Designing a minibinder against a bacterial DUF7147 domain-containing protein

The target, a DUF7147 domain-containing protein from bacteria: MTQRFIKLGDGYGDVYELITLVESMPERVHQLLAFHTIKNDEEKTSIAAVFNPTEKGNFQPIYICLEGIPKPEGNTSNVRYDAFKELSEQINKPIIELVVPPSDTYHELELYYQQLIAVLRLNHIIRS

The starting minibinder, 83 residues long: SRAEEYRRALVRLSQRYAQAEAERRLAAFARREGLSEGTYEMLRRIVRLAFRAIRNGLITTLEDLARFIRHGVEDARLMGLDQ

Here is the predicted structure of the unmutated complex.
Amino acid sequence: MTQRFIKLGDGYGDVYELITLVESMPERVHQLLAFHTIKNDEEKTSIAAVFNPTEKGNFQPIYICLEGIPKPEGNTSNVRYDAFKELSEQINKPIIELVVPPSDTYHELELYYQQLIAVLRLNHIIRS
Amino acid sequence: SRAEEYRRALVRLSQRYAQAEAERRLAAFARREGLSEGTYEMLRRIVRLAFRAIRNGLITTLEDLARFIRHGVEDARLMGLDQ
Repeated sequence: MTQRFIKLGDGYGDVYELITLVESMPERVHQLLAFHTIKNDEEKTSIAAVFNPTEKGNFQPIYICLEGIPKPEGNTSNVRYDAFKELSEQINKPIIELVVPPSDTYHELELYYQQLIAVLRLNHIIRS
Repeated sequence: SRAEEYRRALVRLSQRYAQAEAERRLAAFARREGLSEGTYEMLRRIVRLAFRAIRNGLITTLEDLARFIRHGVEDARLMGLDQ
């Protein structure tokens, strides 16, 4: 079975896109994920949703907002991550959180995604 | 309500047209109705999300599409993207 990351939009809309996908088909969601990292001395978080494999079971999509949640500045709350937590409660699926290297550790984004897939397989979150 | 009107219009566009034609018709609709730039941007994002999900095999039925559009409009309103 092949897992593939599908990167959602740019900027603020990424979180909205992910939440909308999950809310529209919660019965097809396998797992919610958060990848925490430090990039240029700043905390950043990728949020992702693993959907069930396709009908034939040969493809498993993972939609991701890549490093789209920065740490809050000043007195602002982290509205984006709070929305993802509310989603987790609404669909009754926990968020599995992992600490990972930042995406710019790799020259190609596809290598970064393959590393994340390997980590997820090693932790028995997804099947090979 | 206006949210419901937008939702129904987006579902019709997404069901009937290829993405490029749907986006052109949405732009024409926005001009005709005098929609704010924020409202137009919100609706455009929802259409683009729907077609991406169709291309990636996540949305496979008209019922899936209708549910996706419904949630997209509501989420955009709740997250303040319709300003």

The site centres on a target helix bearing Glu17, Thr20, Leu21, Glu23 and Ser24, beside a hydrophobic patch that includes Ile6, Met25, Phe51 and Tyr63. The binder covers it with helices 3 and 4 and the loop between them. All structures and outcomes here are computed predictions, not measurements. Each mutant is compared with the parent sequence, the best design so far.

1. Problem: How does Leu58Glu/Asp75Arg alter the way the binder recognises the target? Solution: Predicted recognition worsens. In the parent sequence, loop residue Leu58 nestles against target Leu21, Met25, Phe51 and Tyr63, while Asp75 on helix 4 hydrogen-bonds to target Thr20. Burying a charge at 58 may be costly, but the mutant cannot be placed reliably, and this pairing cannot separate the replacements.

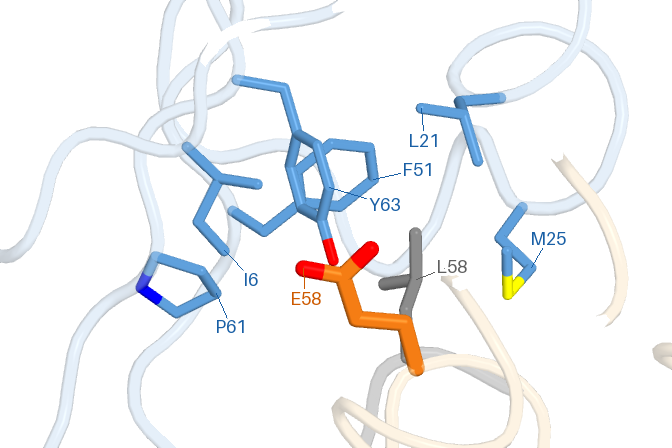
Leu58Glu overlaid on the parent pose, with the old side chain gray, the new one orange, and target residues including Leu21, Phe51 and Tyr63 blue. These views use one predicted model apiece and draw its polar contacts as dashes; a bond that most other predictions lack is treated as absent in the text.

2. Problem: Would Phe68Leu/Leu81Ile make the binder better? Solution: Probably, yes, and this becomes the parent sequence. On helix 4, Leu68 keeps phenylalanine's contacts with target Thr20, Leu21 and Ser24. Near the binder's end, position 81 loses touch with target Tyr16, while binder Leu49 now reaches target Thr20. The smaller leucine may let the helices settle together, though either replacement could be responsible.

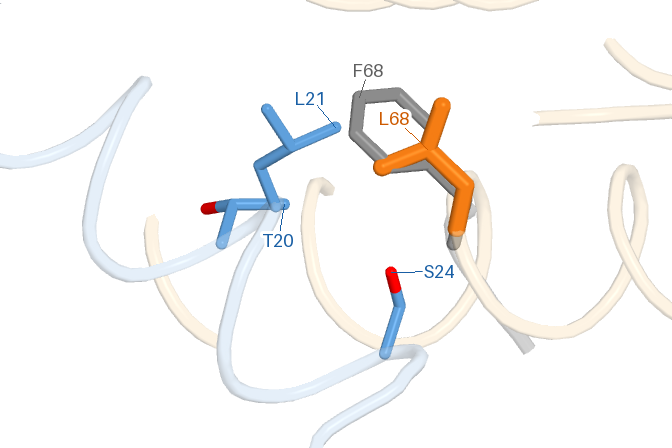
Phe68Leu beside target Thr20, Leu21 and Ser24.

3. Problem: Does Asp64His undermine what the parent sequence already does well? Solution: Yes, severely, according to the prediction. Asp64 on helix 4 pairs with target Arg28 in the starting design but has no lasting contact in this parent. The mutant has no dependable bound structure, and contacts leave the loss unexplained.

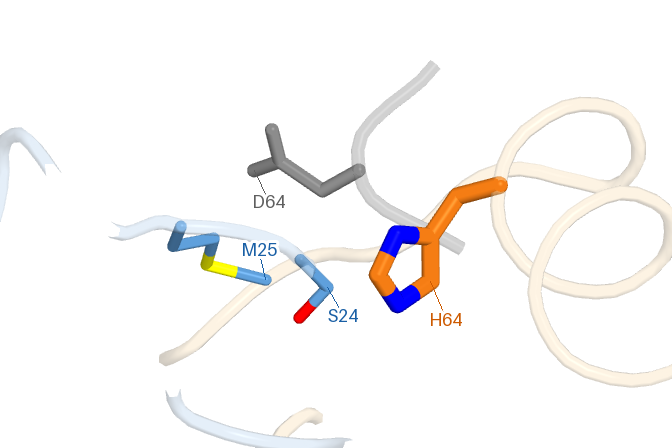
Asp64His overlaid on the parent pose, near target Ser24 and Met25.

4. Problem: Is Arg45Lys/Leu58Glu likely to gain or lose affinity? Solution: It is predicted to lose a great deal. Arg45 on helix 3 forms salt bridges with target Asp14 and Glu17. Lysine keeps the charge with less reach, while glutamate again puts charge at the hydrophobic patch. Either could explain why no convincing complex emerges.

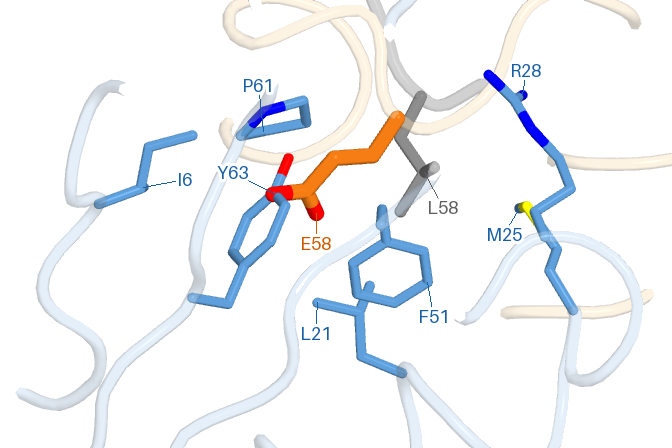
Leu58Glu on the parent pose, among target Leu21, Met25, Phe51 and Tyr63.

5. Problem: How does Arg44Pro/Leu68Met change recognition of the target? Solution: Modelled recognition worsens sharply, leaving the binder's placement uncertain. Binder Arg44 has no regular target partner, but proline may disrupt helix 3. Flexible methionine might also fit target Thr20 and Leu21 less snugly than leucine.

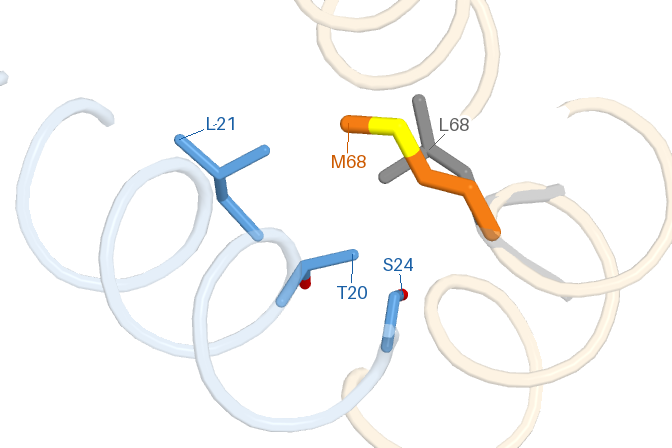
Leu68Met with target Thr20, Leu21 and Ser24.

6. Problem: Would Leu58Phe/Gly72Ser improve the binder? Solution: Probably not; it looks far worse. Phenylalanine is hydrophobic but bulkier than the loop's leucine, and serine adds a side chain where Gly72 on helix 4 grazes target Thr20. Crowding is plausible at either spot, though there is no trustworthy model to show it.

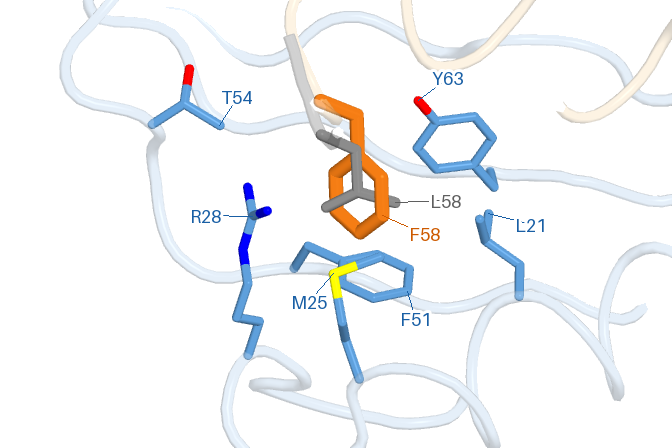
Leu58Phe among target Leu21, Met25, Phe51 and Tyr63.

7. Problem: Does Leu58Lys/Asp64Glu undermine the parent sequence? Solution: Yes, the predicted damage is large, and no clear binding mode remains. Lysine brings charge to where Leu58 meets the target's hydrophobic patch, a likely penalty. Lengthening the acid at binder position 64 may contribute too.

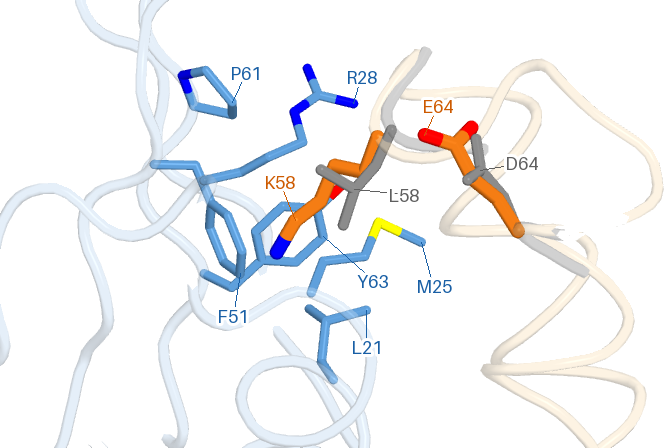
Leu58Lys/Asp64Glu on the parent pose, with target Met25, Arg28 and Phe51.

8. Problem: Should Asp64Leu gain or lose affinity? Solution: A large loss is expected. Like histidine, leucine removes the negative charge and leaves the complex poorly defined. Attraction to target Arg28 may matter even without a persistent salt bridge, but this parent's contacts do not establish that.

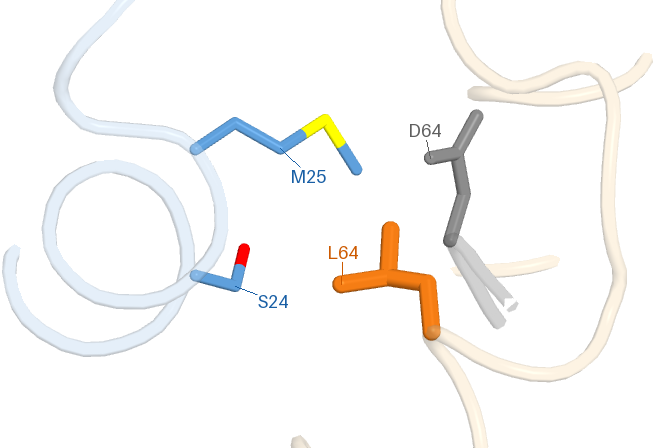
Asp64Leu laid onto the parent pose, near target Ser24 and Met25.

9. Problem: What does Arg52Asp/Ile59Arg do to recognition? Solution: Predicted recognition becomes far worse. Arg52 on helix 3 lies against target Ile6 and Leu8 and pairs with target Glu17, while loop residue Ile59 touches target Met25. The new contacts are uncertain, but aspartate could repel that glutamate, and arginine may suit the methionine poorly.

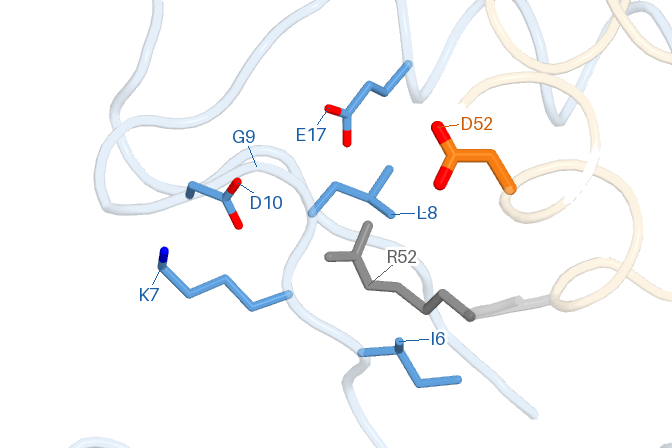
Arg52Asp on the parent pose, beside target Ile6, Leu8 and Glu17.

10. Problem: Would Arg44Gln/Asp75Ala make a better binder? Solution: Probably not; it looks much worse and finds no settled position. Alanine cannot keep Asp75's hydrogen bond to target Thr20 and offers little in exchange. Binder Arg44 lacks a stable target contact, but an indirect effect of replacing it remains possible.

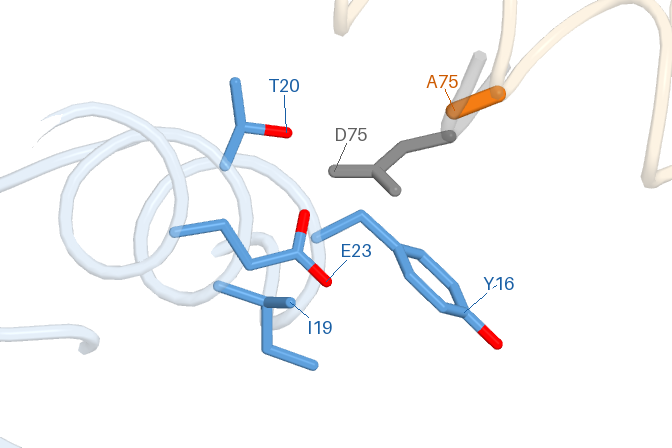
Asp75Ala on the parent pose, with target Tyr16, Thr20 and Glu23.

11. Problem: Does Arg52Leu/Arg70Ser undermine the parent's strengths? Solution: No, it builds on them with a large predicted gain and becomes the parent sequence. Leu52 gives up target Leu8 and the salt bridge to target Glu17, keeps target Ile6 and adds target Tyr63. Position 70 on helix 4 has no consistent contact before or after. Better hydrophobic packing at 52 is the likelier cause, though it is not tested alone.

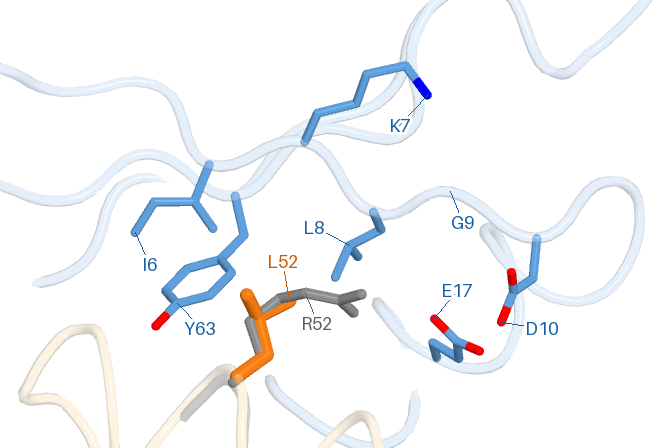
Arg52Leu with target Ile6, Leu8, Glu17 and Tyr63.

12. Problem: Is Leu49Phe/Ile59Val likely to gain or lose affinity? Solution: Predicted affinity falls steeply. Leu49 on helix 3 fits against target Glu17, Thr20 and Leu21, whereas Ile59 now only brushes target Met25. A ring at 49 may be too bulky, although the mutant's placement is unreliable and valine could share the blame.

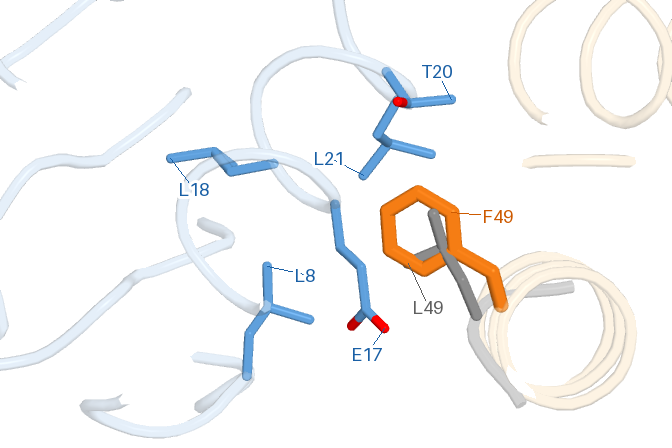
Leu49Phe facing target Glu17, Thr20 and Leu21.

13. Problem: How does Leu49Tyr/His71Lys alter recognition? Solution: It worsens greatly in the model. Tyr49 retains target Glu17 but loses target Thr20 and Leu21. Lys71 on helix 4 keeps histidine's contacts with target Glu23 and Ser24, and binder Ile59 rests more fully on target Met25. The lost packing again suggests that a ring fits poorly at 49.

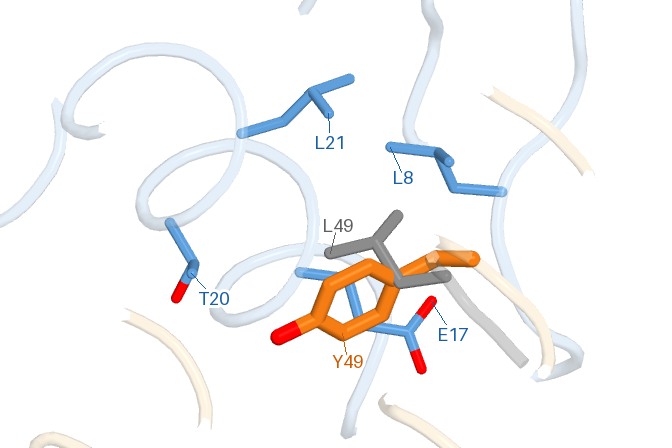
Leu49Tyr with target Leu8, Glu17, Thr20 and Leu21.

14. Problem: Would Ala53Gln/Asp64Phe improve the binder? Solution: Probably not; it looks far worse, with no credible bound arrangement. Ala53 on helix 3 just reaches target Leu21 and Tyr63, where glutamine may not fit. Asp64 forms a salt bridge with target Arg28 in this parent, which phenylalanine cannot do.

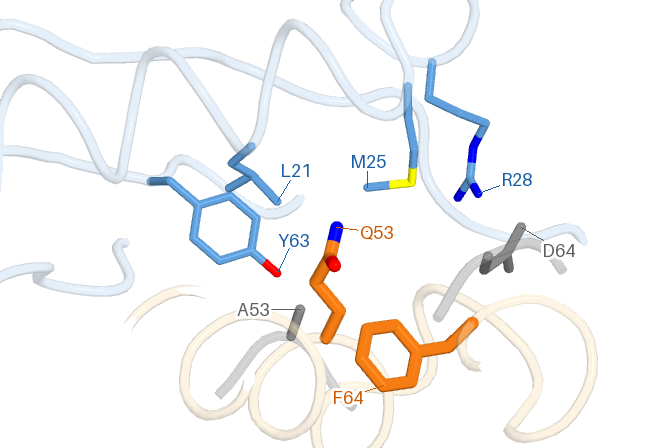
Ala53Gln/Asp64Phe with target Leu21, Met25, Arg28 and Tyr63.

15. Problem: Does Arg45Lys/Leu68Ser undermine the parent sequence? Solution: Yes, the prediction is much poorer and the interface is unresolved. Lysine may alter Arg45's salt bridge to target Glu17, while small, polar serine probably forfeits Leu68's packing against the target helix.

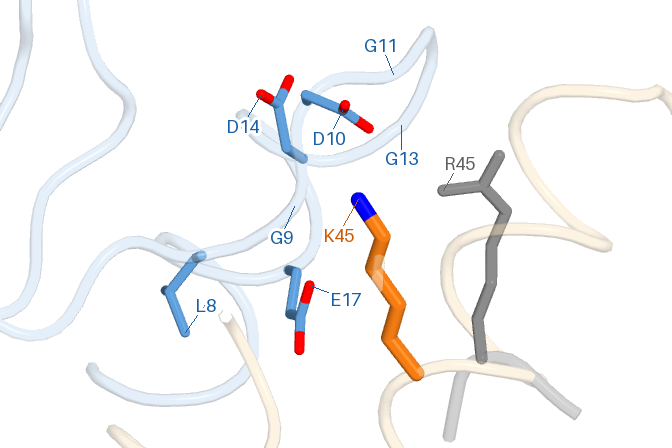
Arg45Lys near target Gly13, Asp14 and Glu17.

16. Problem: Should Leu68Gln gain or lose affinity? Solution: It is expected to lose heavily. Glutamine is close to leucine in size but polar, and the mutant no longer docks convincingly. This lone replacement suggests that the surface around target Thr20, Leu21 and Ser24 prefers a nonpolar partner.

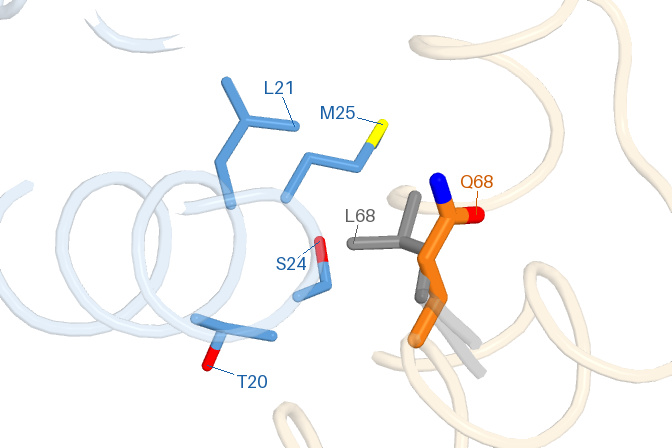
Leu68Gln on the parent pose, against target Thr20, Leu21 and Ser24.

17. Problem: How does Ala53Tyr affect recognition? Solution: Computed recognition deteriorates sharply, with no reliable fit to the target. Alanine's light contact with target Leu21 and Tyr63 apparently does not signal spare room. Crowding would account for both this mutant and the earlier one carrying Gln53.

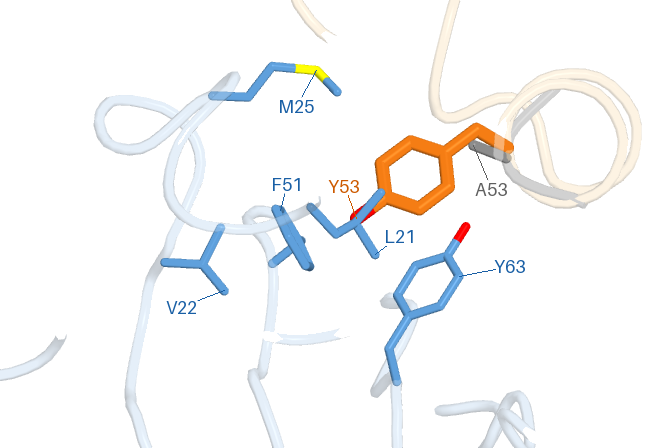
Ala53Tyr on the parent pose, among target Leu21, Phe51 and Tyr63.

18. Problem: Would Arg48Thr/Leu68Gly make the binder better? Solution: Probably not; it looks far worse, and its binding geometry is doubtful. Arg48 on helix 3 only skims target Asp10. Glycine is the stronger suspect, since it removes Leu68's packing surface and may loosen helix 4.

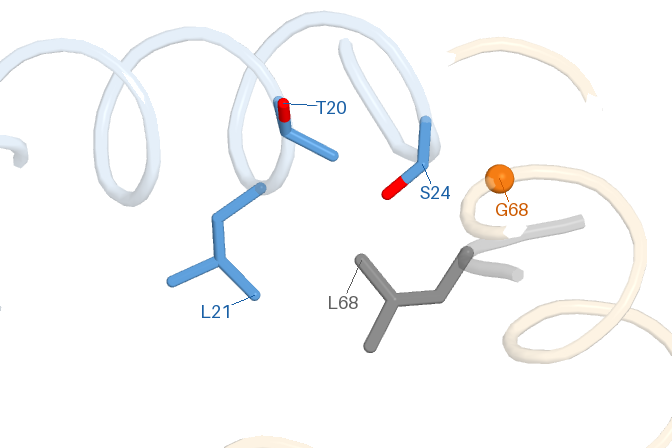
Leu68Gly on the parent pose, beside target Thr20, Leu21 and Ser24.

19. Problem: Does Asp75Arg undermine what the parent sequence does well? Solution: No, it is predicted to build on it, and it is kept. Asp75 hydrogen-bonds to target Thr20 but sits near the like charge of target Glu23. Arginine trades that bond for a salt bridge to the glutamate and packing against target Tyr16. In hindsight, Leu58Glu probably causes the first mutant's decline, although the parents differ.

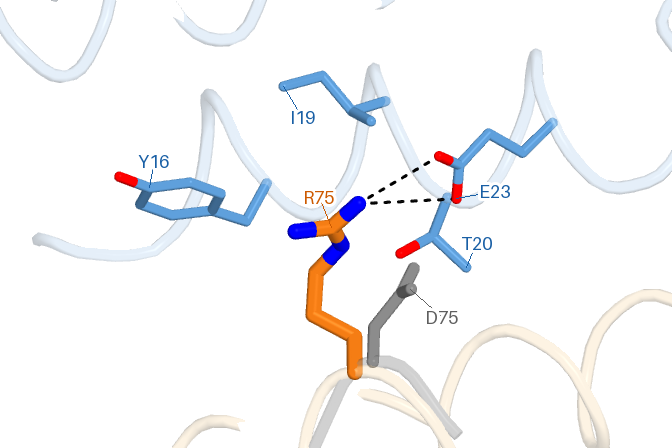
Asp75Arg with target Tyr16, Ile19, Thr20 and Glu23.

The best design overall carries Arg52Leu/Phe68Leu/Arg70Ser/Asp75Arg/Leu81Ile and is predicted to be far better than the start.

Its sequence: SRAEEYRRALVRLSQRYAQAEAERRLAAFARREGLSEGTYEMLRRIVRLAFLAIRNGLITTLEDLARLISHGVERARLMGIDQ

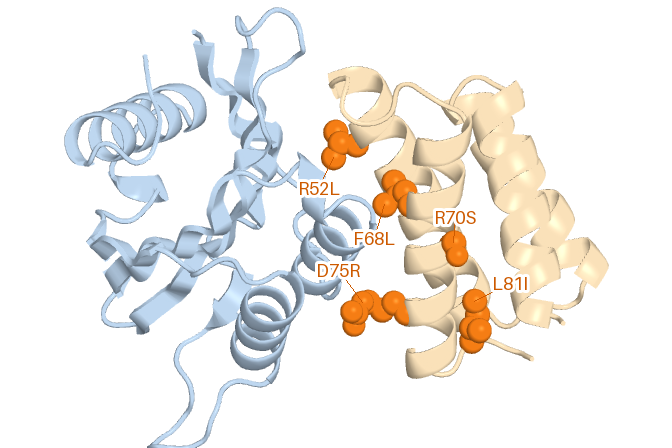
The final complex, with the target pale blue, the binder pale orange and side chains that differ from the start as orange spheres.

What does this target want? The predictions favor a core of binder leucines: Leu49 and Leu68 against target Thr20 and Leu21, Leu52 against target Ile6 and Tyr63, and Leu58 in the hydrophobic patch, with a backbone hydrogen bond to target Arg28. Around the core they favor complementary charges: binder Arg45 for target Asp14 and Glu17, binder Arg67 for target Glu27, binder Arg75 for target Glu23, and binder Asp64 for target Arg28.

Single replacements in the binder argue against bulk at 53, a polar side chain at 68 and removing the acid at 64. Paired replacements suggest, less firmly, avoiding aromatic rings at 49, charges or rings at 58, an acid at 52 and proline within helix 3.